User: The target is a DUF2508 family protein from unclassified Lachnospiraceae, and the binder is a nanobody.

Target sequence: MIFSSRGKKEQALPCFQNDVRAELTELKQRMNEAYARLDYTTDPMLIDSCIYEINATSLRYEYLLGQLKKL

Starting nanobody: QVQLQESGGGLVQAGGSLRLSCAASGTDFSRSRFGWYRQAPGKEREFVATIFTTVLTKYADSVKGRFTISRDNAKNTVYLQMNSLKPEDTAVYYCAVKERPSGTRPDDYDYWGQGTQVTVSS

Predicted structure:
């Protein structure tokens, strides 16, 4: 805990929430870009790789979104 | 063999809600894209919503804010929550699945369910 009386509360809390929101935005962009690549991907192994990337990113998005809603 | 079974349709008053279910079997659920379409008598089948992951969803403008598509990977089931229903939403609702996206047409679906009737009375 860096908290004592150092004014941690208002600065730290908004920064944390903004960091999570920034990551959520980045994850959504990554998912959309991977989904768009799927339209032009024909190799079965690359298709599988792309689908795995989308699913993994979606899970992280759901986790972080859930954490944000608890705040 | 891929099978899609819709359920949850029925008669509801305008302003009411219904939840449609689409149970899928015979496909790799986590790798498949699902969609809901509807067809009213005398009209062409129209797009309602699509889902690939719980985050990658798309809606027709006529249903945005009222309908929510979702999925439960543990039950291999896709849902369509329909709120604030209007008489214009009266139609047979079809579930569809696209196995393994391959970079082809995003609106092409490989298999379709038999449909479930939704009737919204005024």
């Amino acid at each position: 805990m860096i908290f004592s009386s150092r004014g941690k509360k208002e600065q730290a809390l908004p920064c944390f929430q903004n960091d999570v929101r920034a990551e959520l935005t980045e994850l959504k962009q990554r998912m959309n870009e991977a989904y768009a690549r799927l339209d032009y991907t024909t190799d079965p192994m690359l298709i599988d790789s792309c689908i795995y990337e989308i699913n993994a990113t979606s899970l992280r998005y759901e986790y972080l979104l859930g954490q944000l809603k608890k705040l | 063999q891929v099978q899609l079974q819709e359920s949850g349709g029925g008669l509801v008053q305008a302003g009411g809600s219904l939840r449609l279910s689409c149970a899928a079997s015979g496909t790799d659920f986590s790798r498949s894209r699902f969609g809901w379409y509807r067809q009213a008598p005398g009209k062409e089948r129209e797009f309602v919503a699509t889902i690939f992951t719980t985050v990658l969803t798309k809606y027709a403008d006529s249903v945005k804010g009222r309908f929510t598509i979702s999925r439960d990977n543990a039950k291999n089931t896709v849902y369509l929550q329909m709120n604030s229903l209007k008489p214009e939403d009266t139609a047979v609702y079809y579930c569809a699945v696209k196995e393994r996206p391959s970079g082809t047409r995003p609106d092409d679906y490989d298999y379709w369910g038999q449909g479930t009737q939704v009737t919204v009375s005024s």

Expert: Every structure and binding effect here is computed rather than measured, reflecting how a structure prediction model judges the interface.

User: Numbering straight along each chain, what happens on changing the binder's glycine 103 to aspartate?

Expert: Gly103, in CDR3, makes a backbone-to-backbone hydrogen bond with the target's Leu38. The variant is predicted to bind more weakly, so the starting design remains the current lead. No reliable binding position emerges. A charged side chain may fit poorly where the backbones approach so closely.

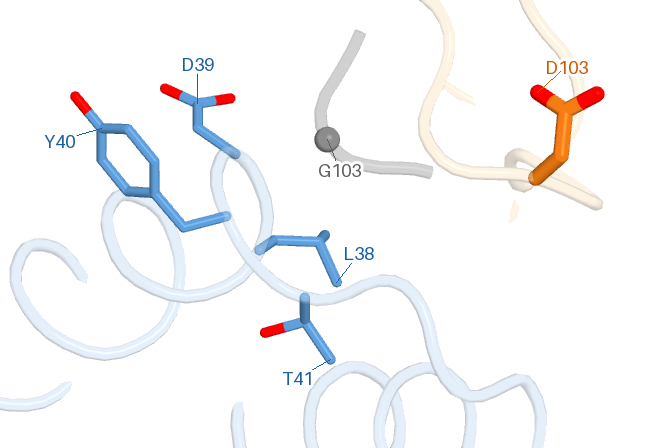
Glycine 103 to aspartate, overlaid on the lead's pose near the target's Leu38 and Asp39, with the old side chain gray, the new one orange and target residues blue. Dashes in these pictures mark polar contacts in a single prediction; the description keeps to bonds found in a majority of the models.

User: What about arginine 33 to proline with threonine 54 to serine?

Expert: Arg33, in CDR1, grazes the target's Tyr35, while Thr54, in CDR2, rests against its Glu62 and hydrogen-bonds to it. Predicted binding is about the same, and neither swap is kept. Pro33 has no consistent partner, and Ser54 only brushes Glu62. The nanobody moves, losing its salt bridges to the target's Asp48 and a hydrogen bond to Ser58, but gaining contacts with Leu59, Asn32 and Tyr35. These changes may roughly cancel.

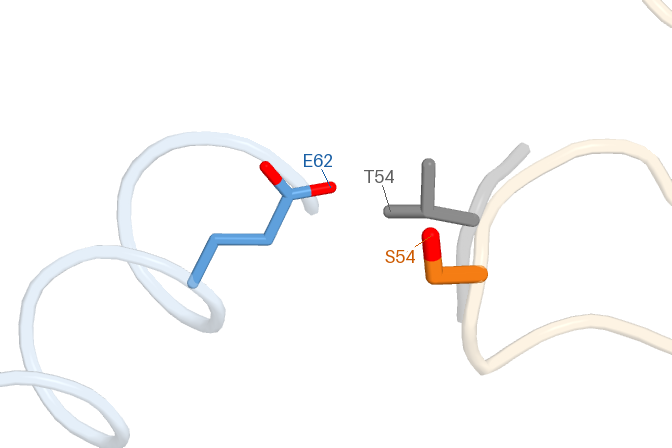
Threonine 54 to serine, with the target's Glu62.

User: And threonine 54 to tyrosine with valine 55 to tyrosine?

Expert: Thr54 bonds to the target's Glu62, and its neighbor Val55 lies against the target's Lys28, Met31, Ser58 and Tyr61. This pair is predicted to bind more weakly, with no dependable placement. Two adjacent rings may be hard to accommodate, or the Glu62 bond may be missed; neither swap can be blamed individually.

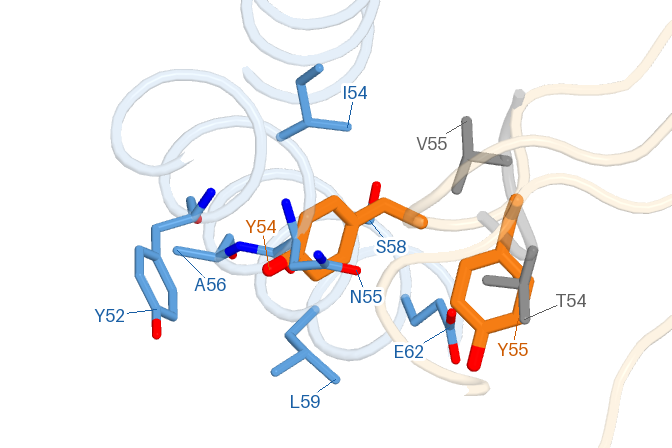
Threonine 54 to tyrosine and valine 55 to tyrosine, overlaid on the lead's pose near the target's Ser58, Leu59 and Glu62.

User: How does valine 55 to leucine do alone?

Expert: Val55 sits in that patch around the target's Met31 and Tyr61. With leucine, the nanobody is predicted to bind more weakly, and its position becomes uncertain. Both side chains are hydrophobic, so the particular shape probably matters.

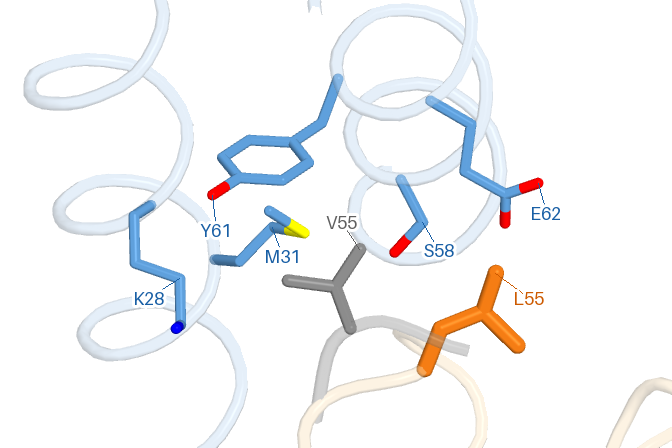
Valine 55 to leucine, overlaid on the lead's pose among the target's Lys28, Met31 and Tyr61.

User: What about valine 55 to threonine?

Expert: This puts a hydroxyl in place of a methyl on the side chain facing the target's Met31 and Tyr61. It too is predicted to bind more weakly, without a trustworthy pose. The shape is nearly unchanged, suggesting that polarity this close to the backbone suits the patch poorly.

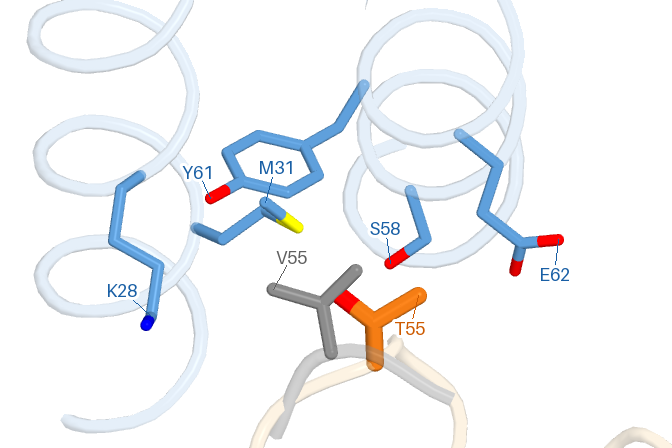
Valine 55 to threonine, overlaid on the lead's pose among the target's Met31, Ser58 and Tyr61.

User: Suppose we change arginine 31 to isoleucine and arginine 100 to phenylalanine?

Expert: Arg31 in CDR1 and Arg100 in CDR3 each form a salt bridge with the target's Asp48, and Arg31 also leans on its Ile51. The variant is predicted to bind more weakly and cannot be placed with confidence. Leaving Asp48 without either positive partner is a plausible cause, though one swap could matter more than the other.

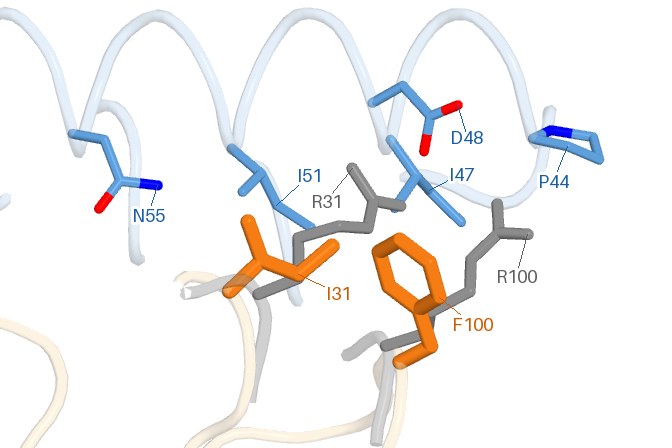
Arginine 31 to isoleucine and arginine 100 to phenylalanine, overlaid on the lead's pose near the target's Ile47, Asp48 and Ile51.

User: What does serine 30 to arginine do?

Expert: Ser30, in CDR1, hydrogen-bonds through its backbone to the target's Asn55. Predicted binding is essentially unchanged, so the current lead stays. Arg30 keeps that bond, and the binder's Arg100 picks up contact with the target's Ile51. A backbone bond needs no particular side chain, which may explain the tolerance.

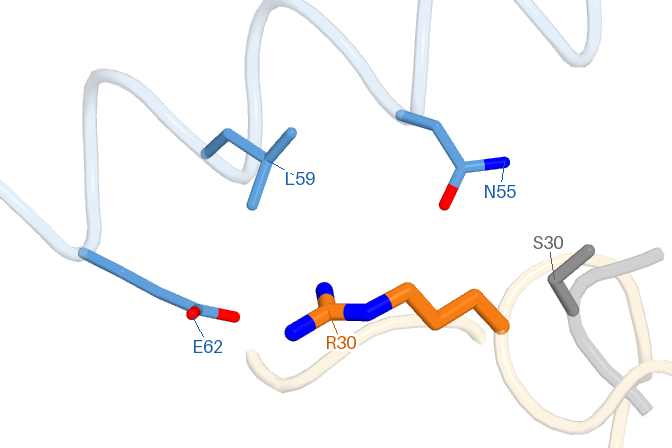
Serine 30 to arginine, with the target's Asn55, Leu59 and Glu62.

User: How about phenylalanine 52 to tyrosine with serine 102 to lysine?

Expert: Phe52, in CDR2, nestles against the target's Tyr35, Ile51 and Ile54. Ser102, in CDR3, skims its Leu38, Thr41 and Ile47. Together the swaps are predicted to bind more weakly, and no convincing complex forms. Each brings a polar group toward mostly hydrophobic surface, so either could be responsible.

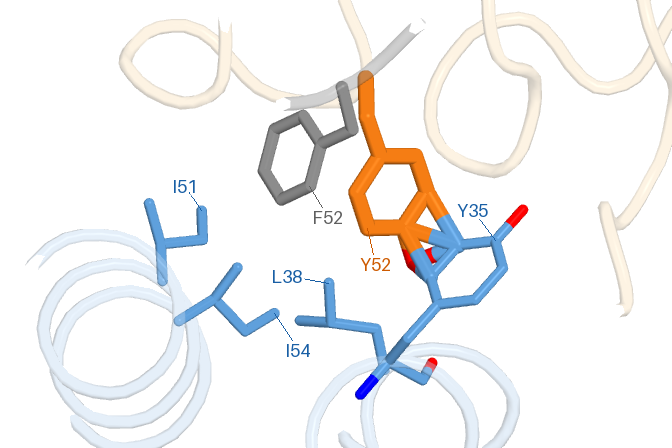
Phenylalanine 52 to tyrosine, with the target's Tyr35, Leu38, Ile51 and Ile54.

User: And phenylalanine 52 to lysine with serine 102 to valine?

Expert: These replace the same ring against the target's Tyr35, Ile51 and Ile54 and the same lightly touching serine. The result is predicted to bind more weakly, with its orientation unresolved. A charge in that hydrophobic patch is the likelier problem, although Val102 may contribute.

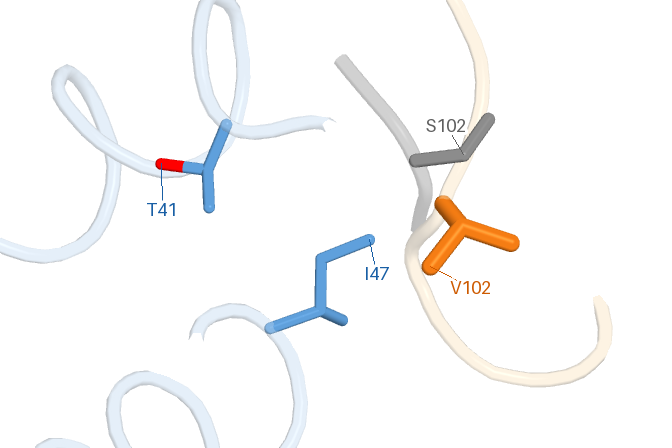
Serine 102 to valine, overlaid on the lead's pose near the target's Thr41 and Ile47.

User: What about serine 30 to tyrosine with phenylalanine 52 to tryptophan?

Expert: Ser30 offers its backbone to the target's Asn55, and Phe52 covers the patch around the target's Ile54. This variant is predicted to bind more weakly and has no settled position. Tryptophan may be too bulky there, but Tyr30 cannot be ruled out.

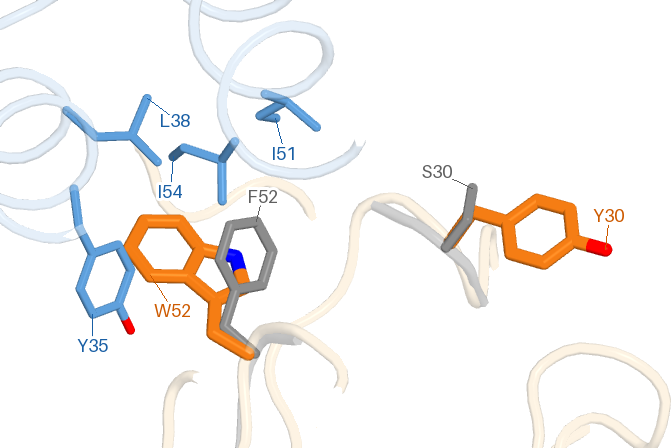
Serine 30 to tyrosine and phenylalanine 52 to tryptophan, overlaid on the lead's pose near the target's Tyr35, Ile51 and Ile54.

User: And serine 30 to threonine by itself?

Expert: Ser30's contact is that backbone bond to the target's Asn55. Predicted binding stays about level, and the swap is not adopted. The modelled pose is uncertain, however, so contacts cannot explain the result or confirm that the bond survives.

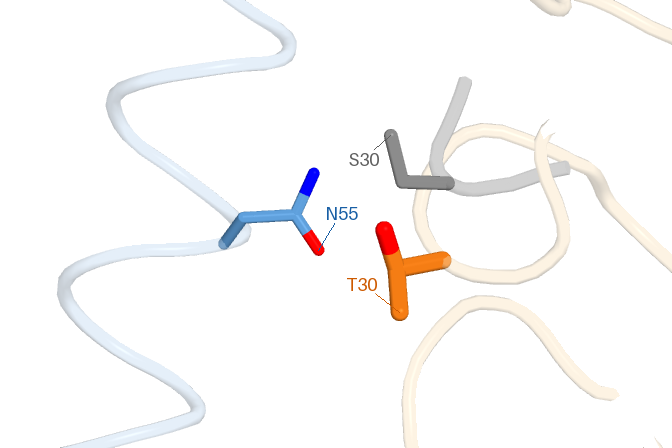
Serine 30 to threonine, with the target's Asn55.

User: What happens with phenylalanine 52 to asparagine and leucine 56 to glutamine?

Expert: Phe52 and Leu56 both meet the target's Tyr35, with Leu56 also reaching its Met31. The variant is predicted to bind more weakly, and no reliable arrangement appears. Polar amides probably cover this largely hydrophobic face poorly, though their separate effects are unknown.

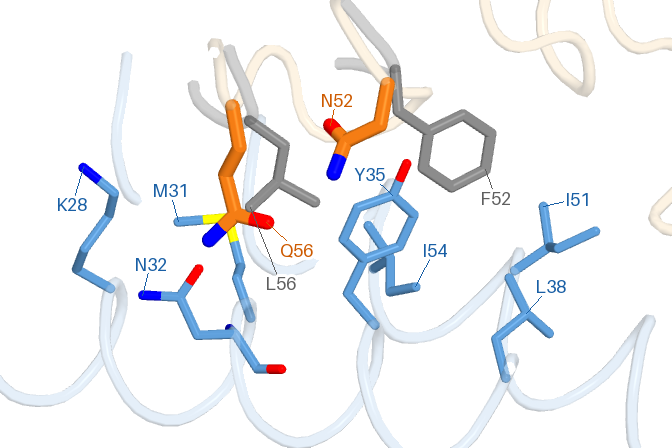
Phenylalanine 52 to asparagine and leucine 56 to glutamine, overlaid on the lead's pose near the target's Met31, Tyr35 and Ile54.

User: How about arginine 33 to valine with valine 55 to glutamate?

Expert: Arg33 lightly touches the target's Tyr35, and Val55 occupies the patch by its Met31 and Tyr61. The combination is predicted to bind more weakly, leaving the placement in doubt. Glutamate would put a negative charge near both that patch and the target's Glu62, a possible cause that cannot be separated from Val33.

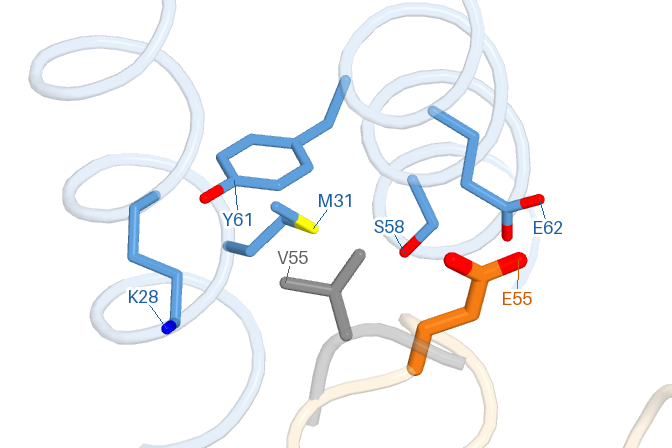
Valine 55 to glutamate, overlaid on the lead's pose among the target's Lys28, Met31, Tyr61 and Glu62.

User: And serine 30 to leucine with valine 55 to glutamine?

Expert: Ser30's backbone bonds to the target's Asn55, while Val55 contacts the target's Met31 and its surroundings. This pair is predicted to bind more weakly, again without a credible pose. Since position 30 tolerates arginine and threonine, I suspect the flexible, polar Gln55, but cannot isolate it.

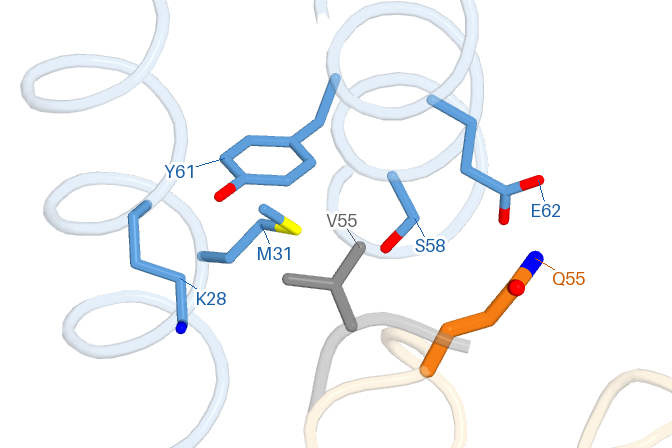
Valine 55 to glutamine, overlaid on the lead's pose among the target's Met31, Ser58 and Tyr61.

User: What does arginine 100 to tryptophan do?

Expert: Arg100 forms a salt bridge with the target's Asp48. The variant is predicted to bind much more tightly and becomes the current lead. Trp100 lies against the target's Leu38, Ile47 and Ile51, and the nanobody repositions, giving up Gly103's backbone bond to Leu38. Covering that hydrophobic surface with a broad ring is probably worth more than the lost bonds. Unlike the Phe100 variant, this one also retains Arg31 to pair with Asp48.

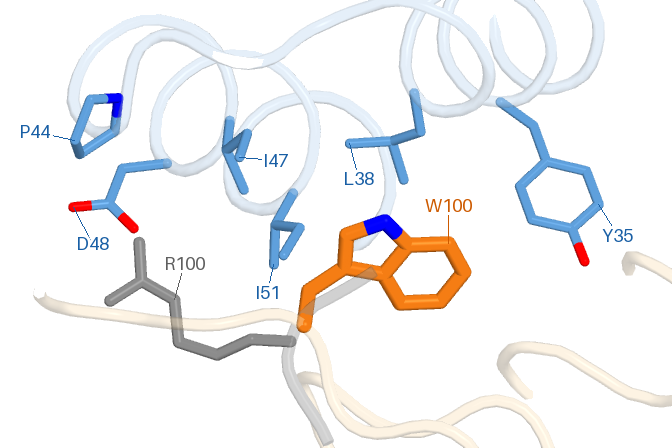
Arginine 100 to tryptophan, with the target's Leu38, Ile47, Asp48 and Ile51.

User: On that lead, what about threonine 53 to asparagine with proline 106 to glycine?

Expert: Thr53, in CDR2, touches and hydrogen-bonds to the target's Ser58. Pro106, in CDR3, has no lasting contact. The pair is predicted to bind more tightly, so both swaps join the current lead.

Asn53 bonds to the target's Asn55 and Ser58, and Gly106's backbone to its Asp39. The binder's Lys98 gains a salt bridge to Asp39, while Arg33 and Trp100 engage the target's Tyr35. Ser30's bond is lost, as are Val55's contact with the target's Lys28 and Trp100's with Ile47. The amide's longer reach and glycine's freer backbone may both help, but the credit cannot be divided.

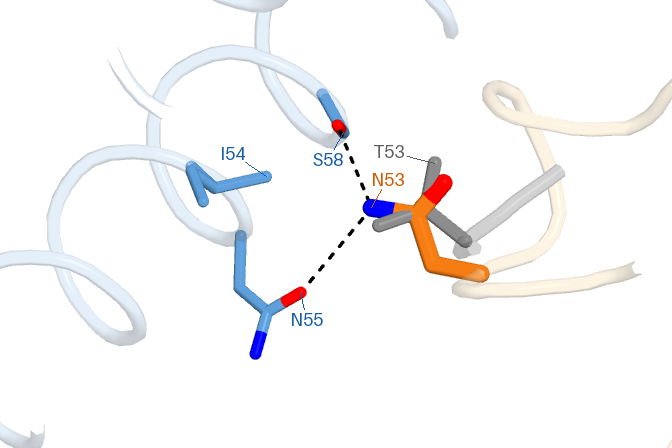
Threonine 53 to asparagine, with the target's Ile54, Asn55 and Ser58.

User: What about phenylalanine 52 to methionine?

Expert: Phe52 now contacts the target's Tyr35, Leu38, Ile51 and Ile54. With methionine, the design is predicted to bind more weakly, so phenylalanine stays. Met52 keeps only Tyr35, although Trp100 regains the target's Ile47. A slim, flexible chain apparently fills this patch less well than the flat ring.

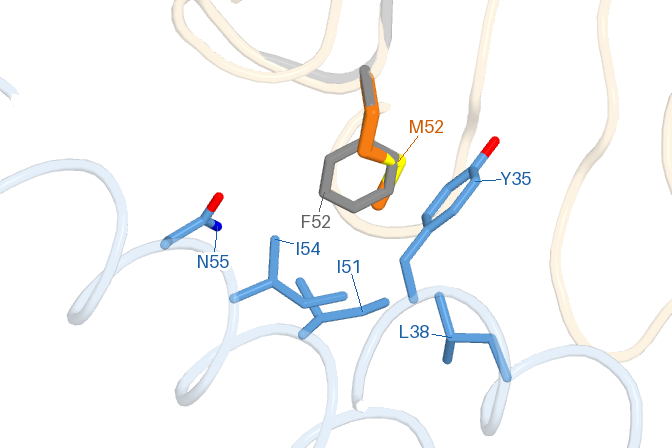
Phenylalanine 52 to methionine, with the target's Tyr35, Leu38, Ile51 and Ile54.

User: And arginine 31 to isoleucine with asparagine 53 to threonine?

Expert: Arg31 pairs with the target's Asp48 and rests on its Ile51, while Asn53 bonds to the target's Asn55 and Ser58. This variant is predicted to bind far more weakly, with no dependable pose. Threonine 53 is compatible with the earlier leads, and both Ile31 variants fare poorly, so losing the remaining salt bridge to Asp48 is my main suspect. Neither variant tests that alone.

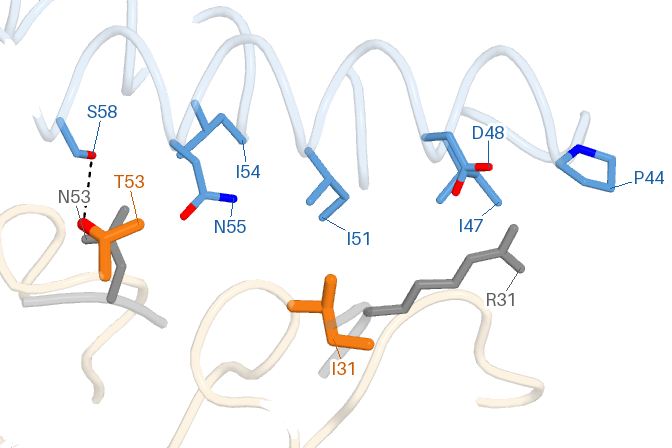
Arginine 31 to isoleucine and asparagine 53 to threonine, with the target's Asp48, Ile51, Asn55 and Ser58.

User: How about valine 55 to tyrosine with aspartate 108 to glutamate?

Expert: Val55 now lies against the target's Met31, Ser58, Tyr61 and Glu62, while Asp108, in CDR3, has no regular partner. The variant is predicted to bind more tightly and takes over as the current lead with both swaps.

Tyr55 spreads across the target's Met31, Tyr61, Glu62 and Leu65, with a backbone hydrogen bond to Lys28. Glu108 still makes no persistent contact. Arg33 trades its bond to the target's Tyr35 for a salt bridge with Asp39, and Trp100 adds Ile47 and a bond to Leu38's backbone. Phe52 loses the target's Ile51, and Asn53 its bond to Asn55.

The ring's wider coverage is the likely benefit, though Glu108 could act indirectly. The earlier Tyr55 variant also carries Tyr54 and lacks the later swaps, and either difference could explain the contrast.

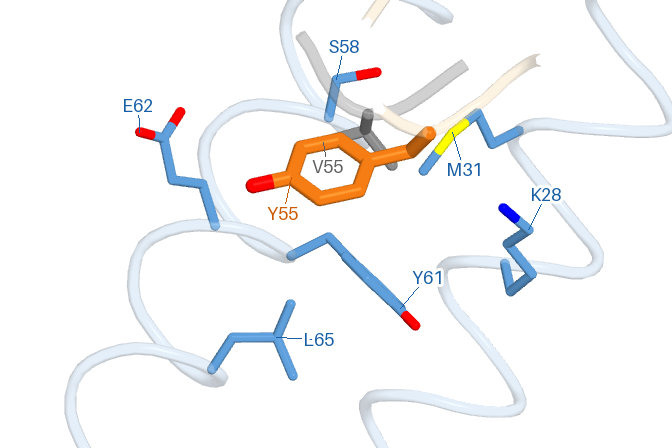
Valine 55 to tyrosine, with the target's Lys28, Met31, Tyr61, Glu62 and Leu65.

User: Which design is best overall, and what does this target want?

Expert: The best is the current lead, carrying Asn53, Tyr55, Trp100, Gly106 and Glu108. It is predicted to bind much more tightly than the start, with a confidently modelled interface.

Final sequence: QVQLQESGGGLVQAGGSLRLSCAASGTDFSRSRFGWYRQAPGKEREFVATIFNTYLTKYADSVKGRFTISRDNAKNTVYLQMNSLKPEDTAVYYCAVKEWPSGTRGDEYDYWGQGTQVTVSS

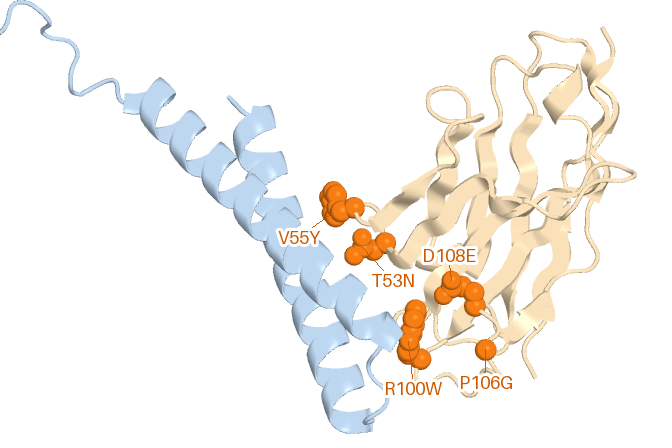
The whole final complex, with the target pale blue, the binder pale orange and side chains that differ from the start as orange spheres.

The predictions favor aromatic and hydrophobic coverage of the target's helical surface. Trp100 against the target's Leu38 and Ile47 is the clearest single gain. Phe52 suits its Tyr35, Leu38 and Ile54, Leu56 covers Met31, Asn32 and Tyr35, and Tyr55 extends across Tyr61 toward Leu65.

Around that core, they favor positive side chains facing the target's acids, with Arg31 at Asp48 and Arg33 at Asp39, plus a hydrogen-bonding residue such as Asn53 at its Ser58. Gly106 and Glu108 are of unproven value individually, and binder position 30 looks fairly tolerant.

They disfavor replacing Phe52, leaving the target's Asp48 unpaired, and, in the starting design, putting aspartate at binder position 103 or leucine or threonine at 55. Variants with glutamate or glutamine at 55, or tyrosines at both 54 and 55, also fare poorly, though that evidence comes from paired swaps.